# A helical minibinder against an anti-anti-sigma factor

## The starting design and how it sits

The starting design is a 67-residue, three-helix minibinder that lies against a mostly helical face of the anti-anti-sigma factor from Asanoa ferruginea. All structures here, and every gain, loss or neutral effect, are computed rather than measured.

Target sequence: MAYAAGGNGRISISGDLGASSHLSIAVHRGPSTARVVAIGEVDTNSAEQLGAAVSGVLGGPPTALTIDVAGVTFLDTAGIFVLVRAHIFATDQGSTATVVNCQPPVRRVLEIAGIFLLLTDQ

Starting binder sequence: MSRRERNRRVRRRMRAILRRRKRPIATLRDPEAAARAFRALWEQLLRILRANGLSLRPFYEVFREVA

Here is the predicted structure of the unmutated complex.
């Protein structure tokens, strides 16, 4: 089971007891903002990790959530669905979920999918 | 037709489309091929929402049920 902690710390799911070894997630939460930092690969095996962190933030008070993907090197179908679901859920809840710092491979996937501007507020 | 009935019908239609398309898209191993398939699906759903004057909100429930 993944360990999660709020506040201004990094939440690592690098424990072998249910964390994906190829994706690390840190959550930084303020009063009305939050930042979820993902490092590694978002695929079928790890997308639920990211989804859970996002859901934890968005299940609380209205929040301006930033999903920082500067460290994400790979994004497949599961990743696309997780990010779209995050954006739609945030908007429905009166929050926002904005993807930032897309590297070229991730940006290309999101552009081809037609959701880059939607997810990055452009 | 009432707004509630239109919303219900749109969600049912979108759910059917997603159920039919999610597995084929999820089986694509090439991320760019998967992205192209997702784009076709996404644009179809957006067209349905726009035609009915709806926001992206109905996607939340449908994506949760199918994804």
């Amino acid at each position: 089971m993944a360990y999660a902690a709020g506040g201004n710390g990094r939440i690592s799911i690098s424990g072998d007891l249910g964390a994906s070894s190829h994706l690390s997630i840190a959550v930084h939460r303020g009063p009305s903002t939050a930042r979820v930092v993902a490092i590694g690969e978002v695929d079928t095996n790890s997308a639920e990790q990211l989804g859970a962190a996002v859901s934890g933030v968005l299940g609380g008070p209205p929040t301006a959530l930033t999903i920082d993907v500067a460290g994400v090197t790979f994004l497949d179908t599961a990743g696309i669905f997780v990010l779209v679901r995050a954006h739609i859920f945030a908007t429905d809840q009166g929050s926002t979920a904005t993807v930032v710092n897309c590297q070229p491979p991730v940006r290309r996937v999101l552009e081809i999918a037609g959701i880059f501007l939607l997810l990055t507020d452009q | 037709m009432s707004r509630r009935e239109r919303n219900r019908r749109v969600r049912r239609r979108m759910r059917a489309i997603l159920r039919r398309r999610k597995r084929p898209i999820a089986t694509l191993r090439d991320p760019e091929a998967a992205a192209r398939a997702f784009r076709a699906l996404w644009e179809q759903l957006l067209r349905i929402l726009r035609a009915n004057g709806l926001s992206l909100r109905p996607f939340y429930e449908v994506f949760r049920e199918v994804a």

Binder helix 2 makes the broadest contact. Its A35, F38 and W42 cover a hydrophobic patch that includes target I80, F81, V84, V109 and I112, while its E32 forms a salt bridge with target R108. Helix 1 reaches target T77 and F81, and helix 3 runs along target F81, R85, I88 and D92.

Each candidate is made from the template, meaning the best design so far, which is initially the starting design.

## The rim around target T77 and F81

The first candidate carries I25V and L56V, and the predicted effect is negative. V25 keeps the backbone hydrogen bond to target T77 and also rests against that residue, while V56 loses a faint contact with target L118. These small shifts do not clearly explain the decline.

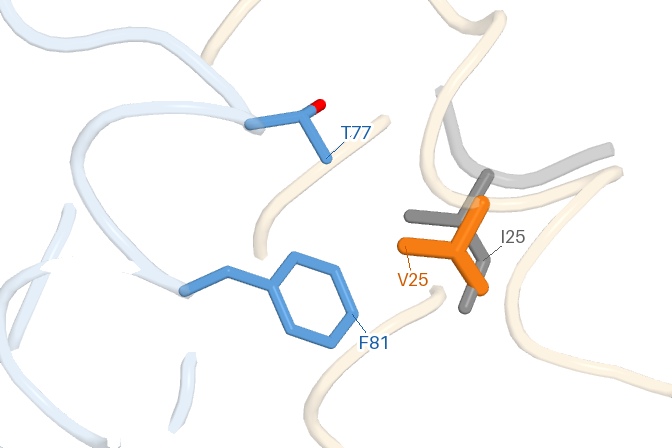
I25V beside target T77 and F81, with the old side chain gray, the new one orange and target residues blue. Each close-up shows one of several predicted models, with close polar atoms joined by dashes; some don't hold up in repeat predictions, and the text doesn't count them.

With P24E and I25L, the design is more likely to bind, by the model. L25 retains the backbone hydrogen bond and now lies against target T77 and F81. Binder L18 and A67 also gain contact with that phenylalanine, although binder F63 leaves target R85. Position 24 has no lasting contact before or after, so better cover of the aromatic ring is a plausible cause, but neither substitution is tested alone. This candidate becomes the template.

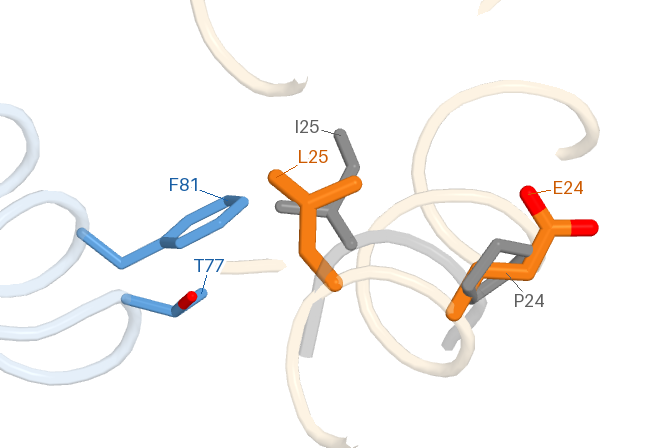
I25L and P24E, with target T77 and F81.

Combining L25M, P31V and A67V has a neutral predicted effect. V31 extends from target F74 to D76 and V109, and V67 adds side-chain contact with target R85. However, M25 lets go of target T77, and binder L18 leaves target F81. The gains and losses may cancel, and the template stays.

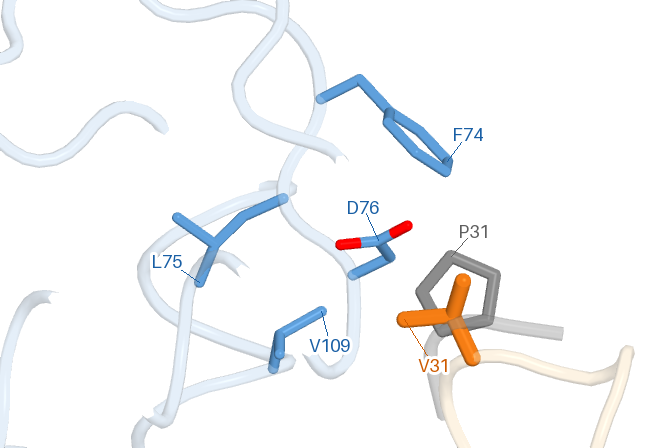
P31V among target F74, L75, D76 and V109.

## The central hydrophobic patch and its borders

A35Q, R39K, L41Y and A67I together make the design far less likely to bind, by the model. No reliable arrangement of the complex emerges, so the new contacts are unknown. In the template, A35 nestles among target V109, I112 and A113, and R39 hydrogen-bonds to the target backbone at E111 and I112. A longer, polar glutamine may fit that niche poorly, though any of the substitutions could contribute.

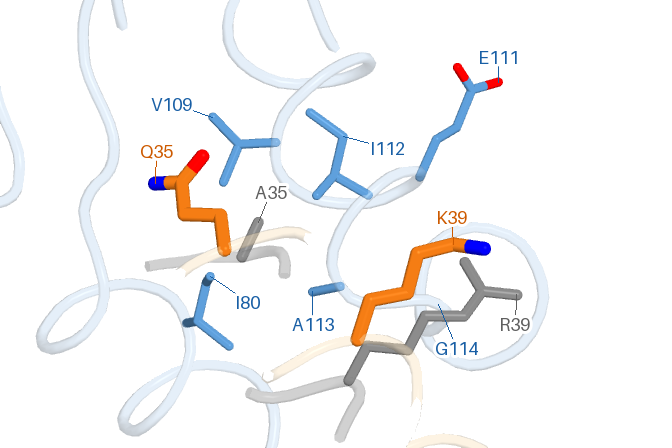
R39K and A35Q near target V109, E111, I112 and A113.

For K22E, L28N, Y60W and A67M, the predicted effect is strongly negative. W60 spreads beyond target I88 to R85, F89 and D92. Yet binder positions 18 and 22 both lose target F81, and a salt bridge between binder R64 and target D92 disappears. The wider footprint at one position apparently cannot offset the changes elsewhere.

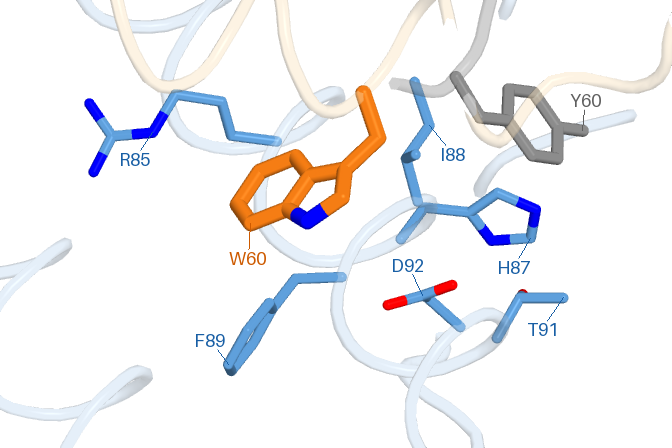
Y60W with target R85, I88, F89 and D92.

A candidate bearing L25W, E32A, F38Q and R39K is much less likely to bind, by the model, and cannot be placed on the target with confidence. Alanine cannot keep the salt bridge from binder E32 to target R108. Glutamine puts a polar amide where binder F38 meets target I80, F81, V84 and I115. Both are plausible costs, but they cannot be separated from the other two substitutions.

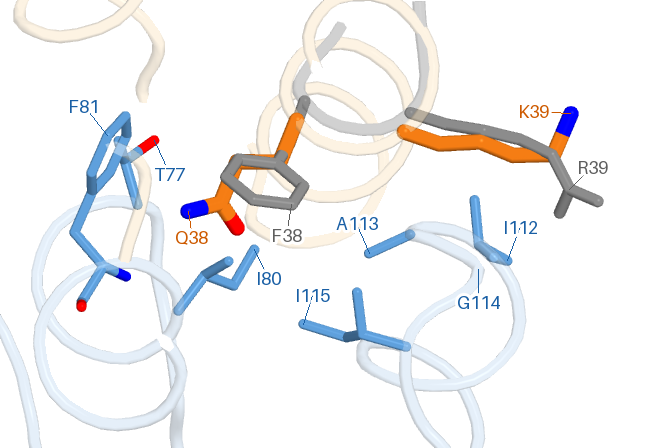
R39K and F38Q, laid onto the template's pose, near target I80, F81, I112 and I115.

The predicted effect of W42M, R57K and F63Y is positive. Y63 keeps the ring contacts with target F81, V84 and I88, adds R85, and hydrogen-bonds to the backbone of target F81. Binder R64 also gains contact with target I88. Meanwhile, M42 gives up the tryptophan's hydrophobic contacts, and K57 loses the salt bridge to target D92. Tyrosine, an aromatic ring with a polar tip, may outweigh these losses, although it is not tested alone. All three substitutions enter the template.

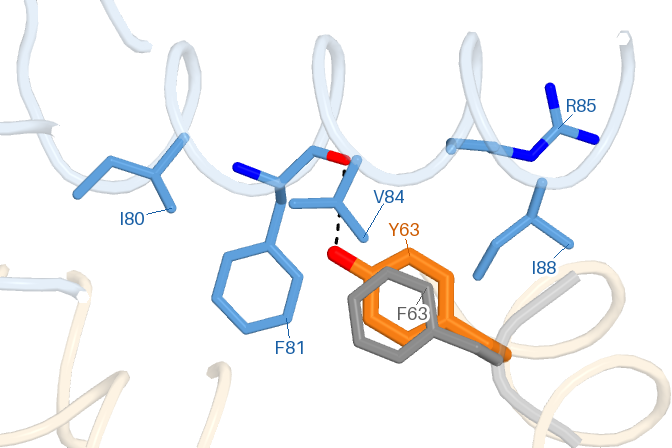
F63Y against target F81, V84, R85 and I88.

A34G with L56Q leaves the design about as likely to bind, by the model. Without its methyl group, position 34 only grazes target T77, and position 56 has no lasting contact in either form. Binder P31 picks up target D76 while binder R64 loses target I88. Neither substitution is adopted from this candidate.

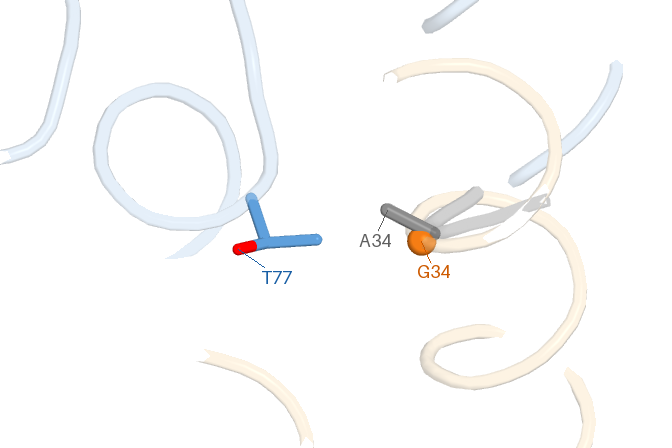
A34G next to target T77.

R11K, A34G, F38Y and Y60E give a candidate that is more likely to bind, by the model. The contacts do not explain why. Y38 keeps target I80 and F81 but loses V84 and I115, G34 loosens the contact with target T77, and binder Y63 loses its hydrogen bond. E60 still touches target I88, and K11 stays out of the interface. The four substitutions are carried forward together as the new template.

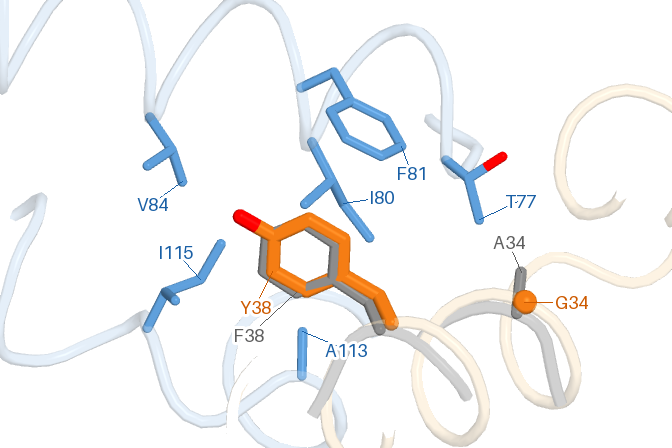
F38Y and A34G with target T77, I80, F81, V84 and I115.

## The flanks near target F74, I88 and I112

Introducing P31A, R36W and F59Y has a negative predicted effect. A31 still meets target F74 and D76, and W36 still meets target I112, while Y59 loses only a marginal contact with target I88. With so little change in partners, the cause is unclear.

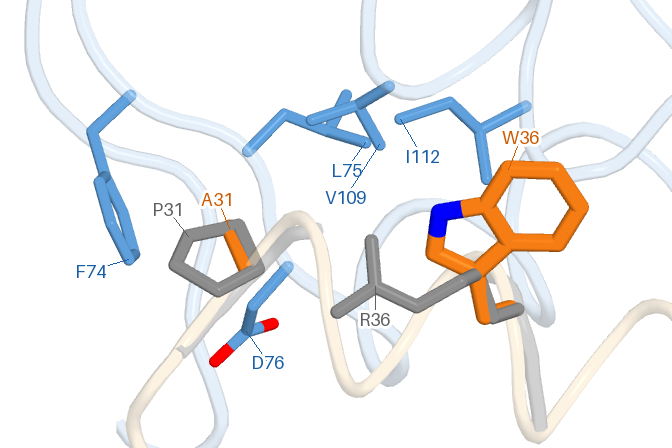
P31A and R36W near target F74, D76 and I112.

The pair R36G and Y63L makes binding less likely, by the model. L63 holds only target I88, where the tyrosine also spans F81, V84 and R85. G36 scarcely reaches target I112, binder R39 loses its hydrogen bond there, and binder E60 leaves target I88. The smaller side chains probably leave both patches less well covered, and glycine may also loosen helix 2.

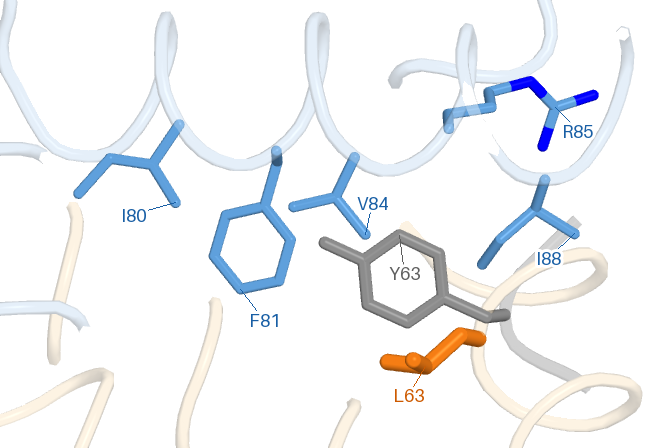
Y63L facing target F81, V84, R85 and I88.

When K22A, A26M and E60Y are combined, the predicted effect is negative. M26 gains target A78 and F81, while A22 and Y60 keep the partners of the residues they replace. However, binder L25 loses its backbone hydrogen bond to target T77, and binder R64 slips off target I88. One reading is that the larger methionine nudges helix 1 out of position.

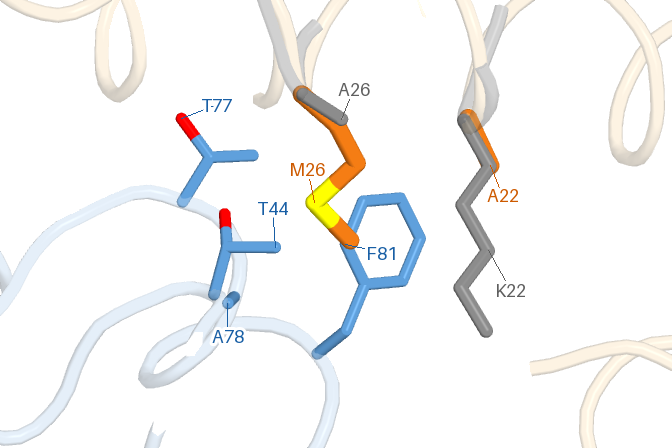
A26M and K22A with target T44, T77, A78 and F81.

E32K plus G34L leaves the design far less likely to bind, by the model, with no dependable placement on the target. In the template, E32 pairs with target R108, so lysine would bring like charges together. Leucine also adds bulk near target T77, where glycine and alanine are both accommodated. Repulsion, crowding or both could be responsible.

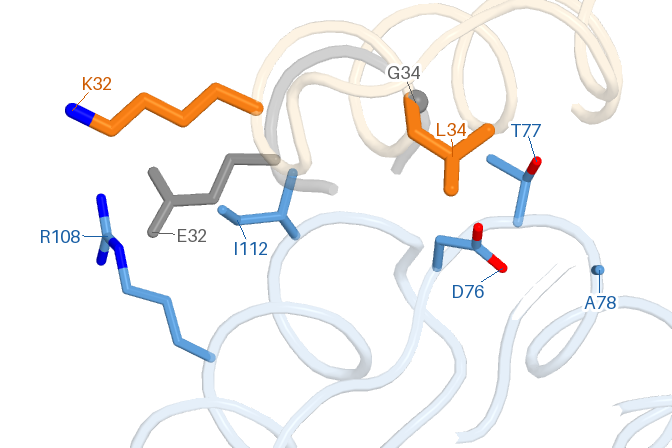
E32K and G34L, laid onto the template's pose, near target T77, R108 and I112.

A35F and R39W have a large negative predicted effect, and the geometry of the complex becomes uncertain. Phenylalanine probably overfills the space that A35 occupies among target V109, I112 and A113. Tryptophan is also unlikely to reproduce the hydrogen bond from the flexible R39 to the backbone of target I112.

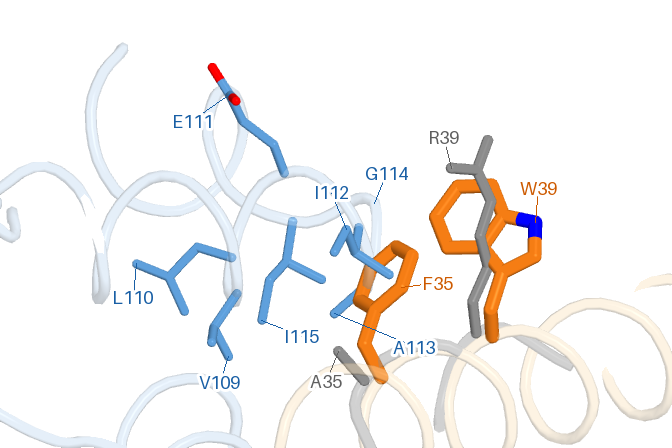
A35F and R39W, laid onto the template's pose, beside target V109, I112 and A113.

## The target helix from F81 to D92

With P31I, A35Y, E60M and R64N, binding is much less likely, by the model, and no trustworthy complex is obtained. The template's R64 makes a backbone hydrogen bond with target R85, lies along I88 and F89, and forms a salt bridge with D92. Asparagine has neither its reach nor its charge. Tyrosine at binder position 35 may add crowding, so the loss cannot be assigned to one site.

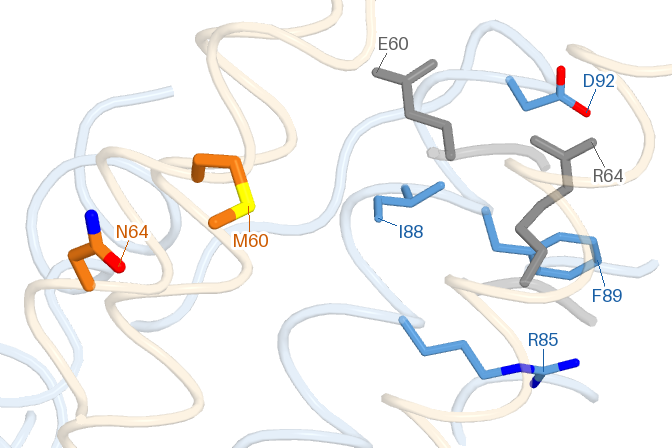
R64N and E60M, laid onto the template's pose, with target R85, I88, F89 and D92.

The predicted effect of L18P with R64K is strongly negative, and the binder's position is unresolved. Proline replaces a leucine that touches target F81 and, lacking a backbone amide hydrogen, may break helix 1. Lysine preserves the charge at position 64 but not arginine's broad hydrogen-bonding group. Whether it would be tolerated alone is unknown.

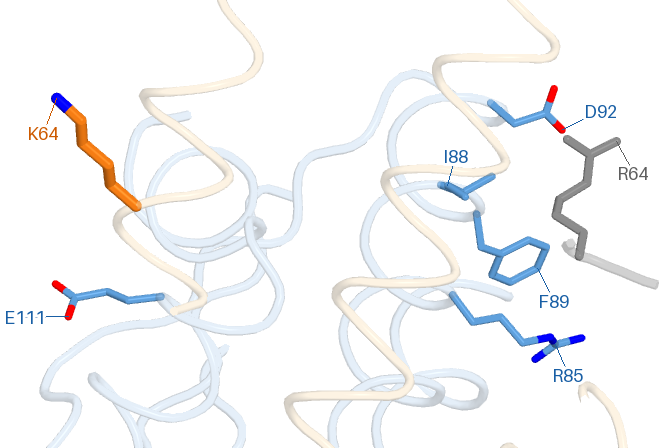
R64K, laid onto the template's pose, near target R85, I88, F89 and D92.

A candidate with A35P, F59I and Y63N is far less likely to bind, by the model, and finds no convincing fit. Proline may distort helix 2 just where A35 meets the target. The small, polar asparagine probably cannot replace the tyrosine ring across target F81, V84, R85 and I88. Binder F59 makes only a glancing contact in the template, and its role is unclear.

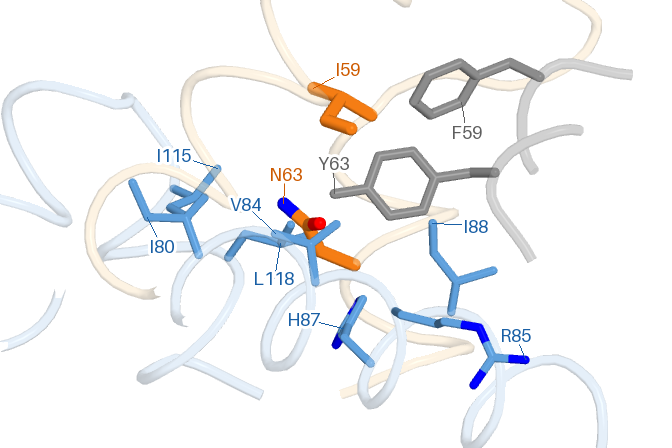
Y63N and F59I, laid onto the template's pose, by target V84, R85 and I88.

For L41F together with A67Q, the predicted effect is large and negative. In the template, L41 brushes target F81 and A67 rests on it, but neither replacement holds a lasting contact. The hydrogen bonds from binder L25 to target T77 and from binder R39 to target I112 also vanish, which suggests a wider shift in how the binder sits.

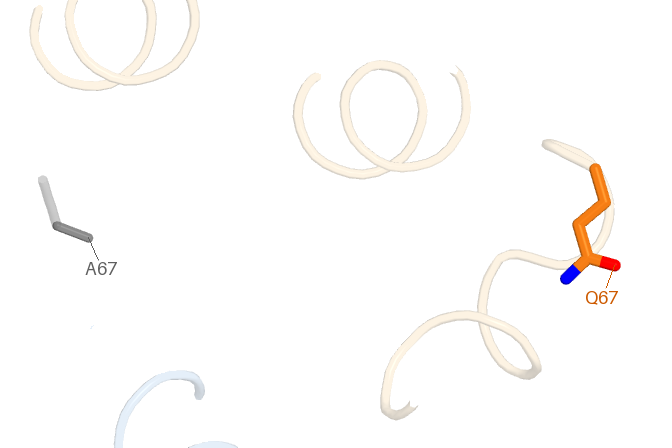
A67Q, with the template laid onto the candidate's pose.

## The whole interface

The best design is the template formed by R11K, A34G, F38Y and Y60E, which also inherits P24E, I25L, W42M, R57K and F63Y. By the model, it is far more likely to bind than the starting design, and its interface is predicted with confidence.

Final binder sequence: MSRRERNRRVKRRMRAILRRRKRELATLRDPEAGARAYRALMEQLLRILRANGLSLKPFEEVYREVA

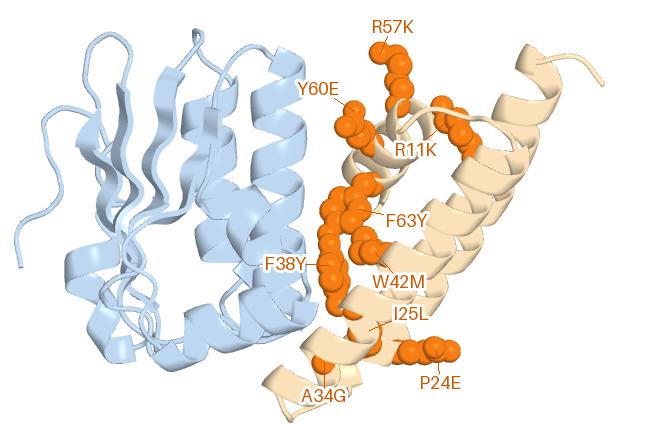
The final complex, with the target pale blue, the binder pale orange and side chains that differ from the start as orange spheres.

The predictions favor a binder that surrounds target F81, here with L18, K22, L25, Y38, Y63 and A67. Leucine suits position 25, where the backbone also bonds to target T77, and aromatic rings suit positions 38 and 63. On helix 2, the favored pattern is a small residue at 34, alanine at 35, an acid at 32 facing target R108, and arginine at 39 reaching the backbone of target I112. On helix 3, arginine at 64 covers target I88 and F89 and pairs with D92.

The predictions disfavor bulk at binder positions 34 and 35, charge reversal at 32, proline at 18 or 35, and smaller non-aromatic residues at 38 or 63. Larger side chains that add local contacts also fare poorly when established contacts are lost elsewhere. Because every candidate combines substitutions, these preferences for individual positions remain inferences.